Designing a minibinder against NapD

The target is the chaperone NapD from Desulfobulbaceae. Its binding site consists mainly of beta strands and neighboring loops, which an 89-residue minibinder meets with its second and third helices.

Target sequence: MPIGGAVIAIRPADMETATTQLLALAGVEIHGADQRGNIVAVLETQTCDEMERLLTAINECPLVLHAGLTYLNMEDQLADTVNTRTRPTGEDGAGV

Starting binder: MDFSDMTPEEFAERFGEMMERAVEENARRKAASSEDESGSLTERLRRKLETLYETFFIMFQYYKNSGSSGDANFIAREMIKATERFLRA

A model of the two together, with the target as the first chain:
Amino acid sequence: MPIGGAVIAIRPADMETATTQLLALAGVEIHGADQRGNIVAVLETQTCDEMERLLTAINECPLVLHAGLTYLNMEDQLADTVNTRTRPTGEDGAGV
Amino acid sequence: MDFSDMTPEEFAERFGEMMERAVEENARRKAASSEDESGSLTERLRRKLETLYETFFIMFQYYKNSGSSGDANFIAREMIKATERFLRA
């Protein structure tokens, strides 16, 4: 059962609306944000394929500028460790 | 509390230990409530807290390395609040 840490970039003015829409997605927990519209979320899915689909769905939300995994825990499912800090492609919100 | 002078390494040491203690305390409370499956729930809780911490830590590290001490302090305080809310749930 993969558990991922995600940073989801939105415009600060959209915070309440975007949060409501993101919480409607199964497997998304929102735990905080910075002052620049970067939301901290924990994603939990049954499979890695579901994790990829969830991240895609998040990125397809109209209010989401960028979203990406910052941490991925797959200890239940992986013979190989995928313990890399994968930067989100659009990194602006993760402050790279 | 002000974290502007804390290095990312000091942050990791201090809050990583606090996270581990918080998980253990929460697991003991749930075991005391007679849930025999607390070991599996504790491991899931631990994995989520670790994930939450690592995500906040990456943001803290970024802001410290880019000289944005105000943003770094803000995200450290958010991490503490988020952990407290998570453990109360």

All structures and outcomes here come from computation, not experiment. Substitutions are always in the binder, and each design is built from and compared with the best design so far.

What happens on changing glutamate 43 to arginine? Predicted affinity stays about the same. Glu43 lies near the target's like-charged Glu75, and arginine removes that pairing without forming a steady contact. The starting design remains the best so far.

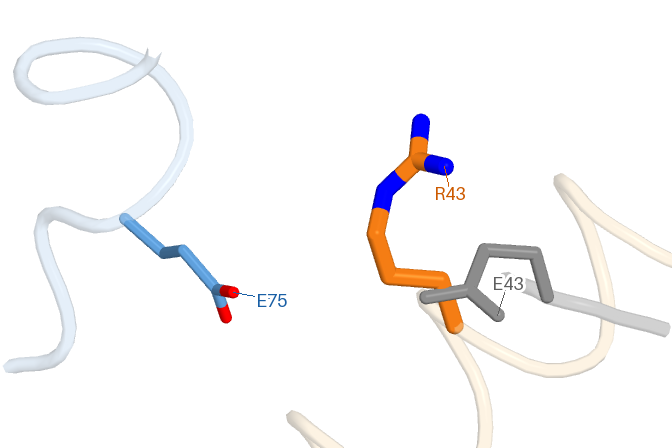
Glutamate 43 to arginine near Glu75, with the old side chain gray, the new one orange and target residues blue. Dashes in these pictures mark polar contacts in a single prediction; some don't hold up in repeat predictions, and the text doesn't count them.

How does the binder fare with arginine 47 to glutamate and tyrosine 63 to lysine? Predicted affinity decreases sharply, and no reliable binding arrangement emerges. Arg47 had hydrogen-bonded to the target's Met1 backbone and Asn73 and rested against Ile3. Tyr63 had hydrogen-bonded to the target's Asp34 and lain against Arg36. Either loss could be responsible.

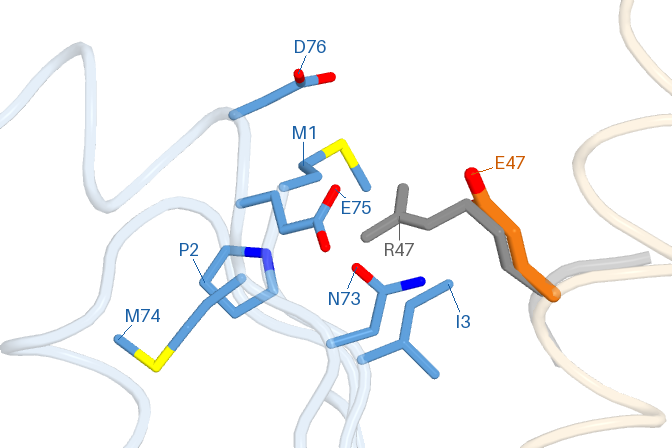
Arginine 47 to glutamate beside the target's Met1, Ile3, Asn73 and Glu75.

What does glutamate 50 to arginine do? The design scores level with the best so far. Arginine still leans on the target's Tyr71 but lacks glutamate's hydrogen bond to it, which suggests that the bond contributes little.

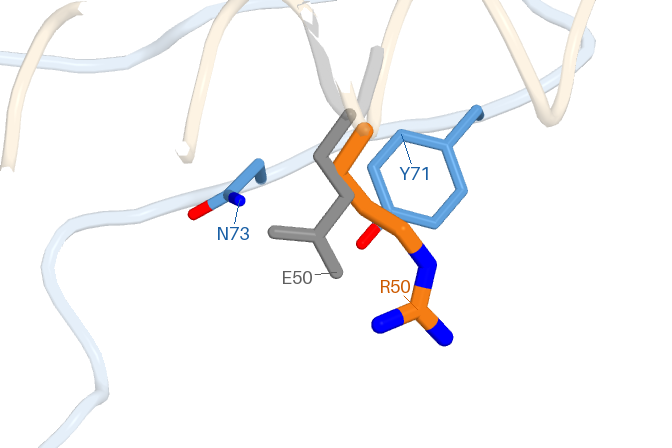
Glutamate 50 to arginine beside the target's Tyr71 and Asn73.

What follows from alanine 82 to serine, in the third helix? Predicted affinity hardly moves. Serine keeps alanine's contact with the target's His31 and adds a hydrogen bond to its backbone, perhaps only repaying the cost of taking a hydroxyl out of water.

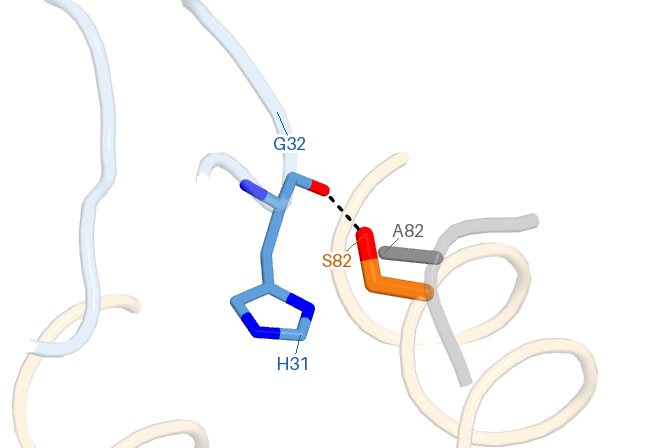
Alanine 82 to serine beside the target's His31 and Gly32.

What about arginine 44 to phenylalanine with leucine 52 to arginine? This design scores far below the best so far, and its position on the target is uncertain. Arg44 had formed a salt bridge with the target's Glu44, while Leu52 nestled against His31 and Val42. Burying a charge in leucine's place is a plausible cause, though the two substitutions cannot be separated.

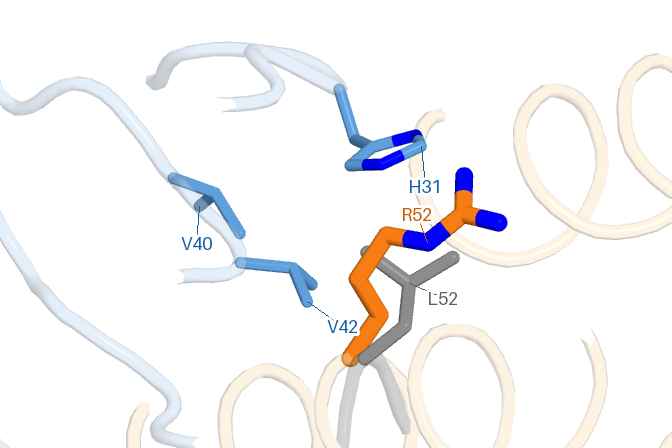
Leucine 52 to arginine, laid onto the earlier design's pose, near the target's His31, Val40 and Val42.

Where do phenylalanine 56 to tyrosine and phenylalanine 86 to tryptophan lead? Predicted affinity decreases. The new rings keep the old contacts, with the target's Val40 and His31 respectively, and Tyr56 adds a hydrogen bond to the His31 backbone. However, binder Thr55 leaves the target's Gly5 and binder Ala82 leaves His31, so the extra bulk may disturb the fit.

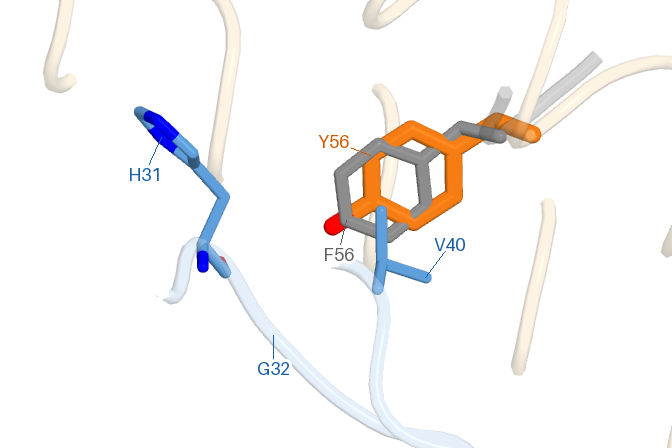
Phenylalanine 56 to tyrosine among the target's His31, Gly32 and Val40.

What comes of arginine 44 to leucine, glutamate 50 to aspartate and isoleucine 75 to valine? Predicted affinity is essentially unchanged. Leu44 gives up the salt bridge to the target's Glu44, Asp50 no longer reaches Tyr71, and Val75 only grazes Asp34, where isoleucine sat snugly. These contacts appear dispensable, unless gains and losses cancel.

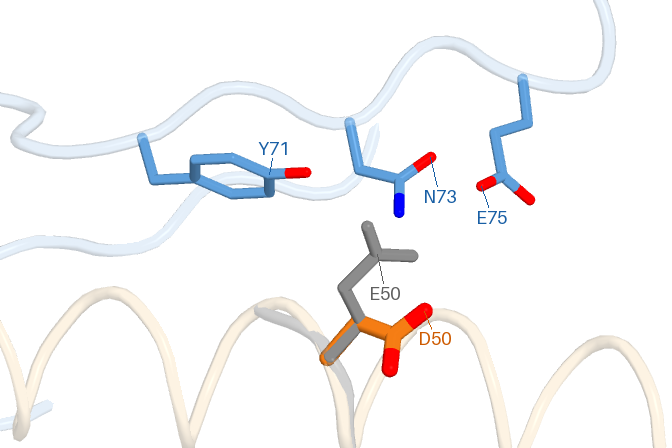
Glutamate 50 to aspartate near the target's Tyr71, Asn73 and Glu75.

How do alanine 31 to arginine, glutamate 54 to glutamine and alanine 82 to valine perform together? The design scores above the starting binder and becomes the best so far. Binder position 31 makes no lasting target contact either way. Gln54 stays against the target's Tyr71 without glutamate's charge, and Val82 offers His31 more nonpolar surface. Meanwhile, binder Glu50 lets go of Tyr71, and binder Thr55 shifts its packing from Gly5 to Thr70. No single substitution can take the credit, and all three are carried forward.

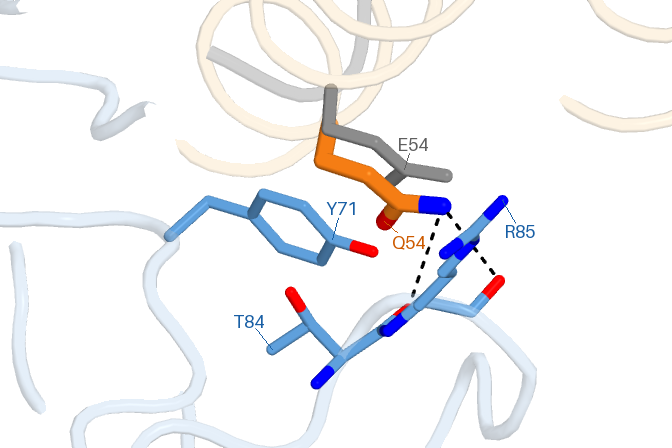
Glutamate 54 to glutamine with the target's Tyr71, Thr84 and Arg85.

What is the effect of threonine 55 to valine? Predicted affinity increases, and the substitution is kept. Threonine touched the target's Val40 and Thr70 and hydrogen-bonded to the latter. Valine, similar in shape but with a methyl in place of the hydroxyl, fits against Gly5, Val40 and Thr70. This patch seems to value a snug nonpolar group over the hydrogen bond.

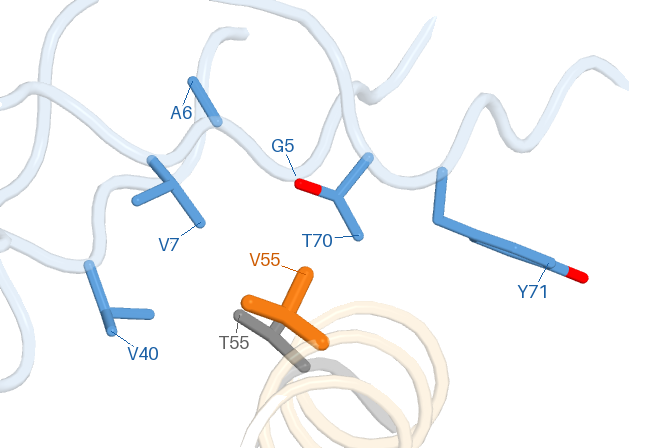
Threonine 55 to valine among the target's Gly5, Val40 and Thr70.

How does serine 68 to alanine, in a binder loop, turn out? The design scores about even with the best so far. Both side chains merely brush the target's Arg36, so the hydroxyl probably has little to offer.

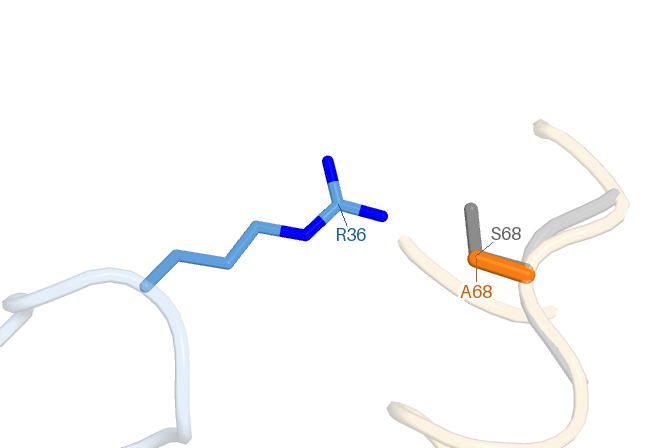
Serine 68 to alanine near the target's Arg36.

What results from phenylalanine 56 to methionine with methionine 59 to valine? There is a large decrease in predicted affinity. Met56 still meets the target's Val40, as the ring did, but the short Val59 loses methionine's contacts with Asp34 and Val40 and only skims Val7. Binder Val55 also parts from the target's Thr70. Together the substitutions probably leave the center of the interface underfilled.

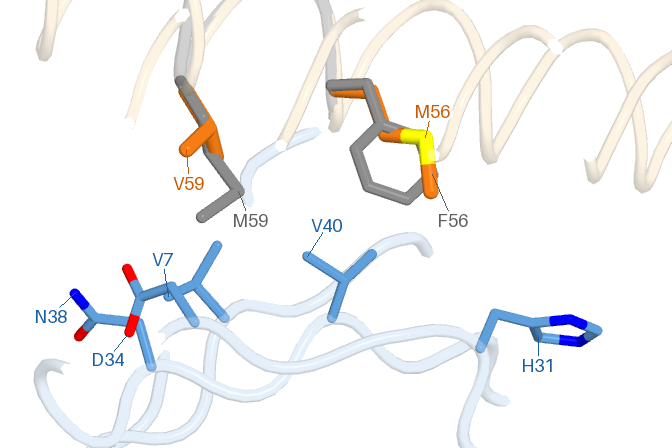
Methionine 59 to valine and phenylalanine 56 to methionine near the target's Val7, Asp34 and Val40.

What happens when glutamate 43 to arginine is paired with arginine 44 to leucine? Predicted affinity increases, making this the best design so far. Position 43 no longer sets a negative charge near the target's Glu75, while Leu44 trades the salt bridge for light contact with the target's Ile3 and Glu44. Both substitutions appeared earlier in designs that made no headway, so the gain may depend on their pairing or on the substitutions kept since. The contacts do not settle it.

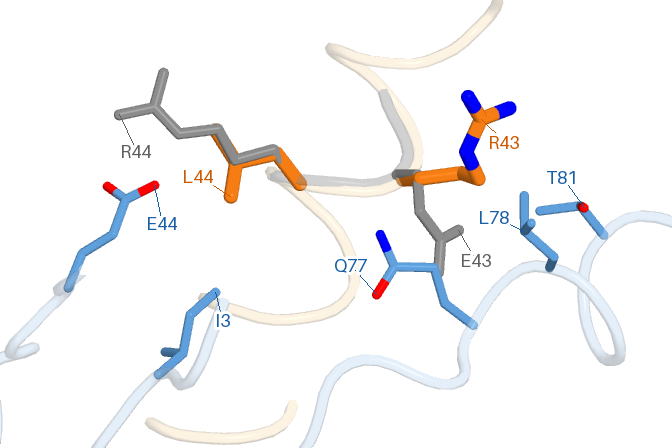
Arginine 44 to leucine and glutamate 43 to arginine near the target's Ile3 and Glu44, with the old binder laid onto the new pose.

What about serine 4 to alanine, glutamate 25 to alanine and glutamine 61 to arginine? The design scores below the best so far. None of these positions holds a steady target contact before or after, so the interface offers no explanation.

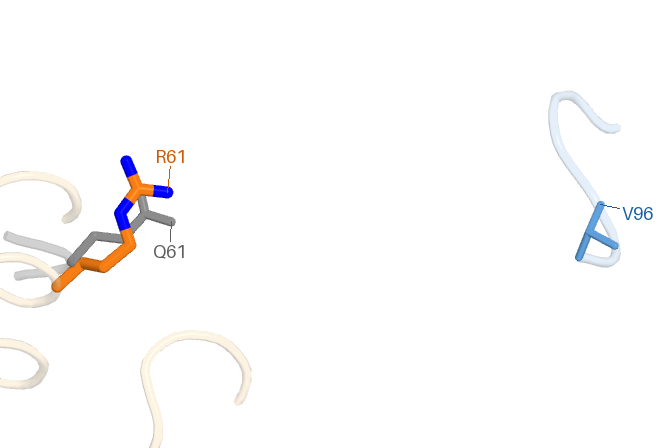
Glutamine 61 to arginine with the target's Val96.

What do serine 38 to alanine and threonine 83 to valine bring? Predicted affinity decreases greatly. Neither position engages the target in either form, yet binder Val82 and Phe86 both lose contact with the target's His31. The effect may be indirect, through a shift of the third helix.

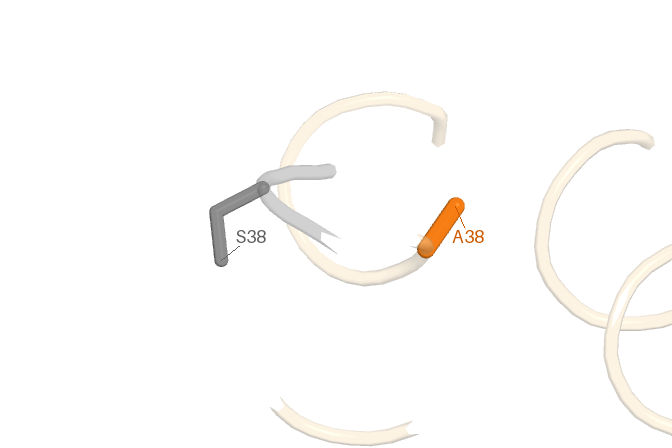
Serine 38 to alanine, with the old binder laid onto the new pose and no target residue close enough to draw.

How does valine 55 to leucine compare? It scores below the best design so far. Leucine touches the same target residues, Gly5, Val40 and Thr70, but binder Ile58 loses its contact with Thr70. The larger side chain may crowd a space that valine already fills.

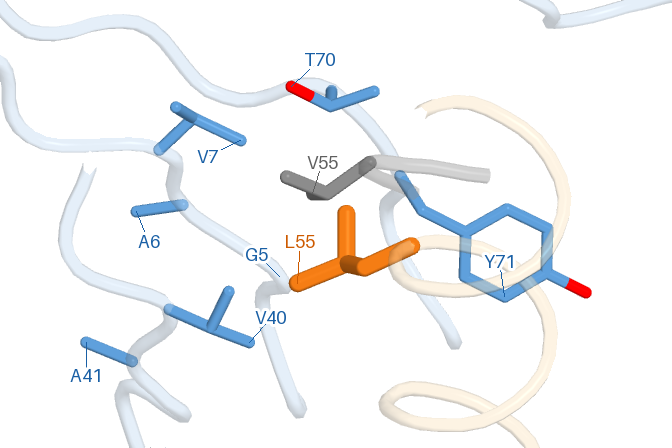
Valine 55 to leucine among the target's Gly5, Val40 and Thr70.

What is the result of glutamine 61 to arginine, serine 66 to glutamate and isoleucine 80 to alanine? Predicted affinity holds roughly steady, and the substitutions are not kept. None of the original residues has a stable target contact. Only Glu66 gains one, a salt bridge with the target's Arg36, which may add little because binder Asp71 already pairs with that arginine.

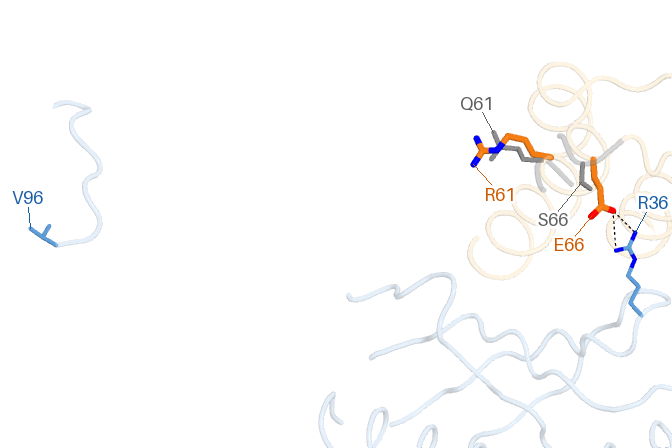
Glutamine 61 to arginine and serine 66 to glutamate with the target's Arg36 and Val96.

The best design overall carries alanine 31 to arginine, glutamate 43 to arginine, arginine 44 to leucine, glutamate 54 to glutamine, threonine 55 to valine and alanine 82 to valine. It scores far above the starting binder, and its interface is modelled with confidence.

Final binder: MDFSDMTPEEFAERFGEMMERAVEENARRKRASSEDESGSLTRLLRRKLETLYQVFFIMFQYYKNSGSSGDANFIAREMIKVTERFLRA

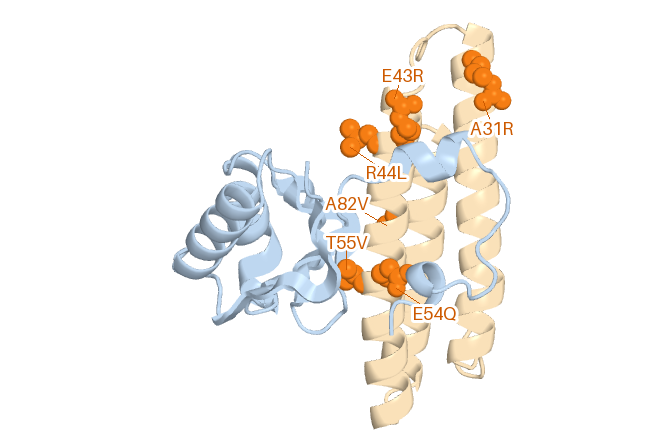
The final complex, with the target pale blue, the binder pale orange and side chains that differ from the start as orange spheres.

For this target, the predictions favor a closely fitted nonpolar center: binder Leu52, Val55, Phe56, Ile58 and Met59 over the target's Gly5, Val40, Val42 and Thr70. The clearest preference is at position 55, where valine outperforms both polar threonine and larger leucine. From the third helix, binder Val82 and Phe86 cover the target's His31.

Around that center, the favored design keeps polar partners. Binder Arg47 bonds to the target's Met1 and Asn73, Lys48 to Glu29 and Glu44, Tyr63 to Asp34, and Asp71 to Arg36. It also has neutral Gln54 against the target's Tyr71, and arginine with leucine at binder positions 43 and 44, though these gains came only in combinations.

The predictions disfavor designs that put a charge at position 52, replace Arg47 and Tyr63, enlarge the rings at 56 and 86, or trim 56 and 59, with the caution that each was tested as part of a pair. Extra hydrogen bonds and salt bridges bring no evident predicted gain, and even substitutions outside the interface can be costly.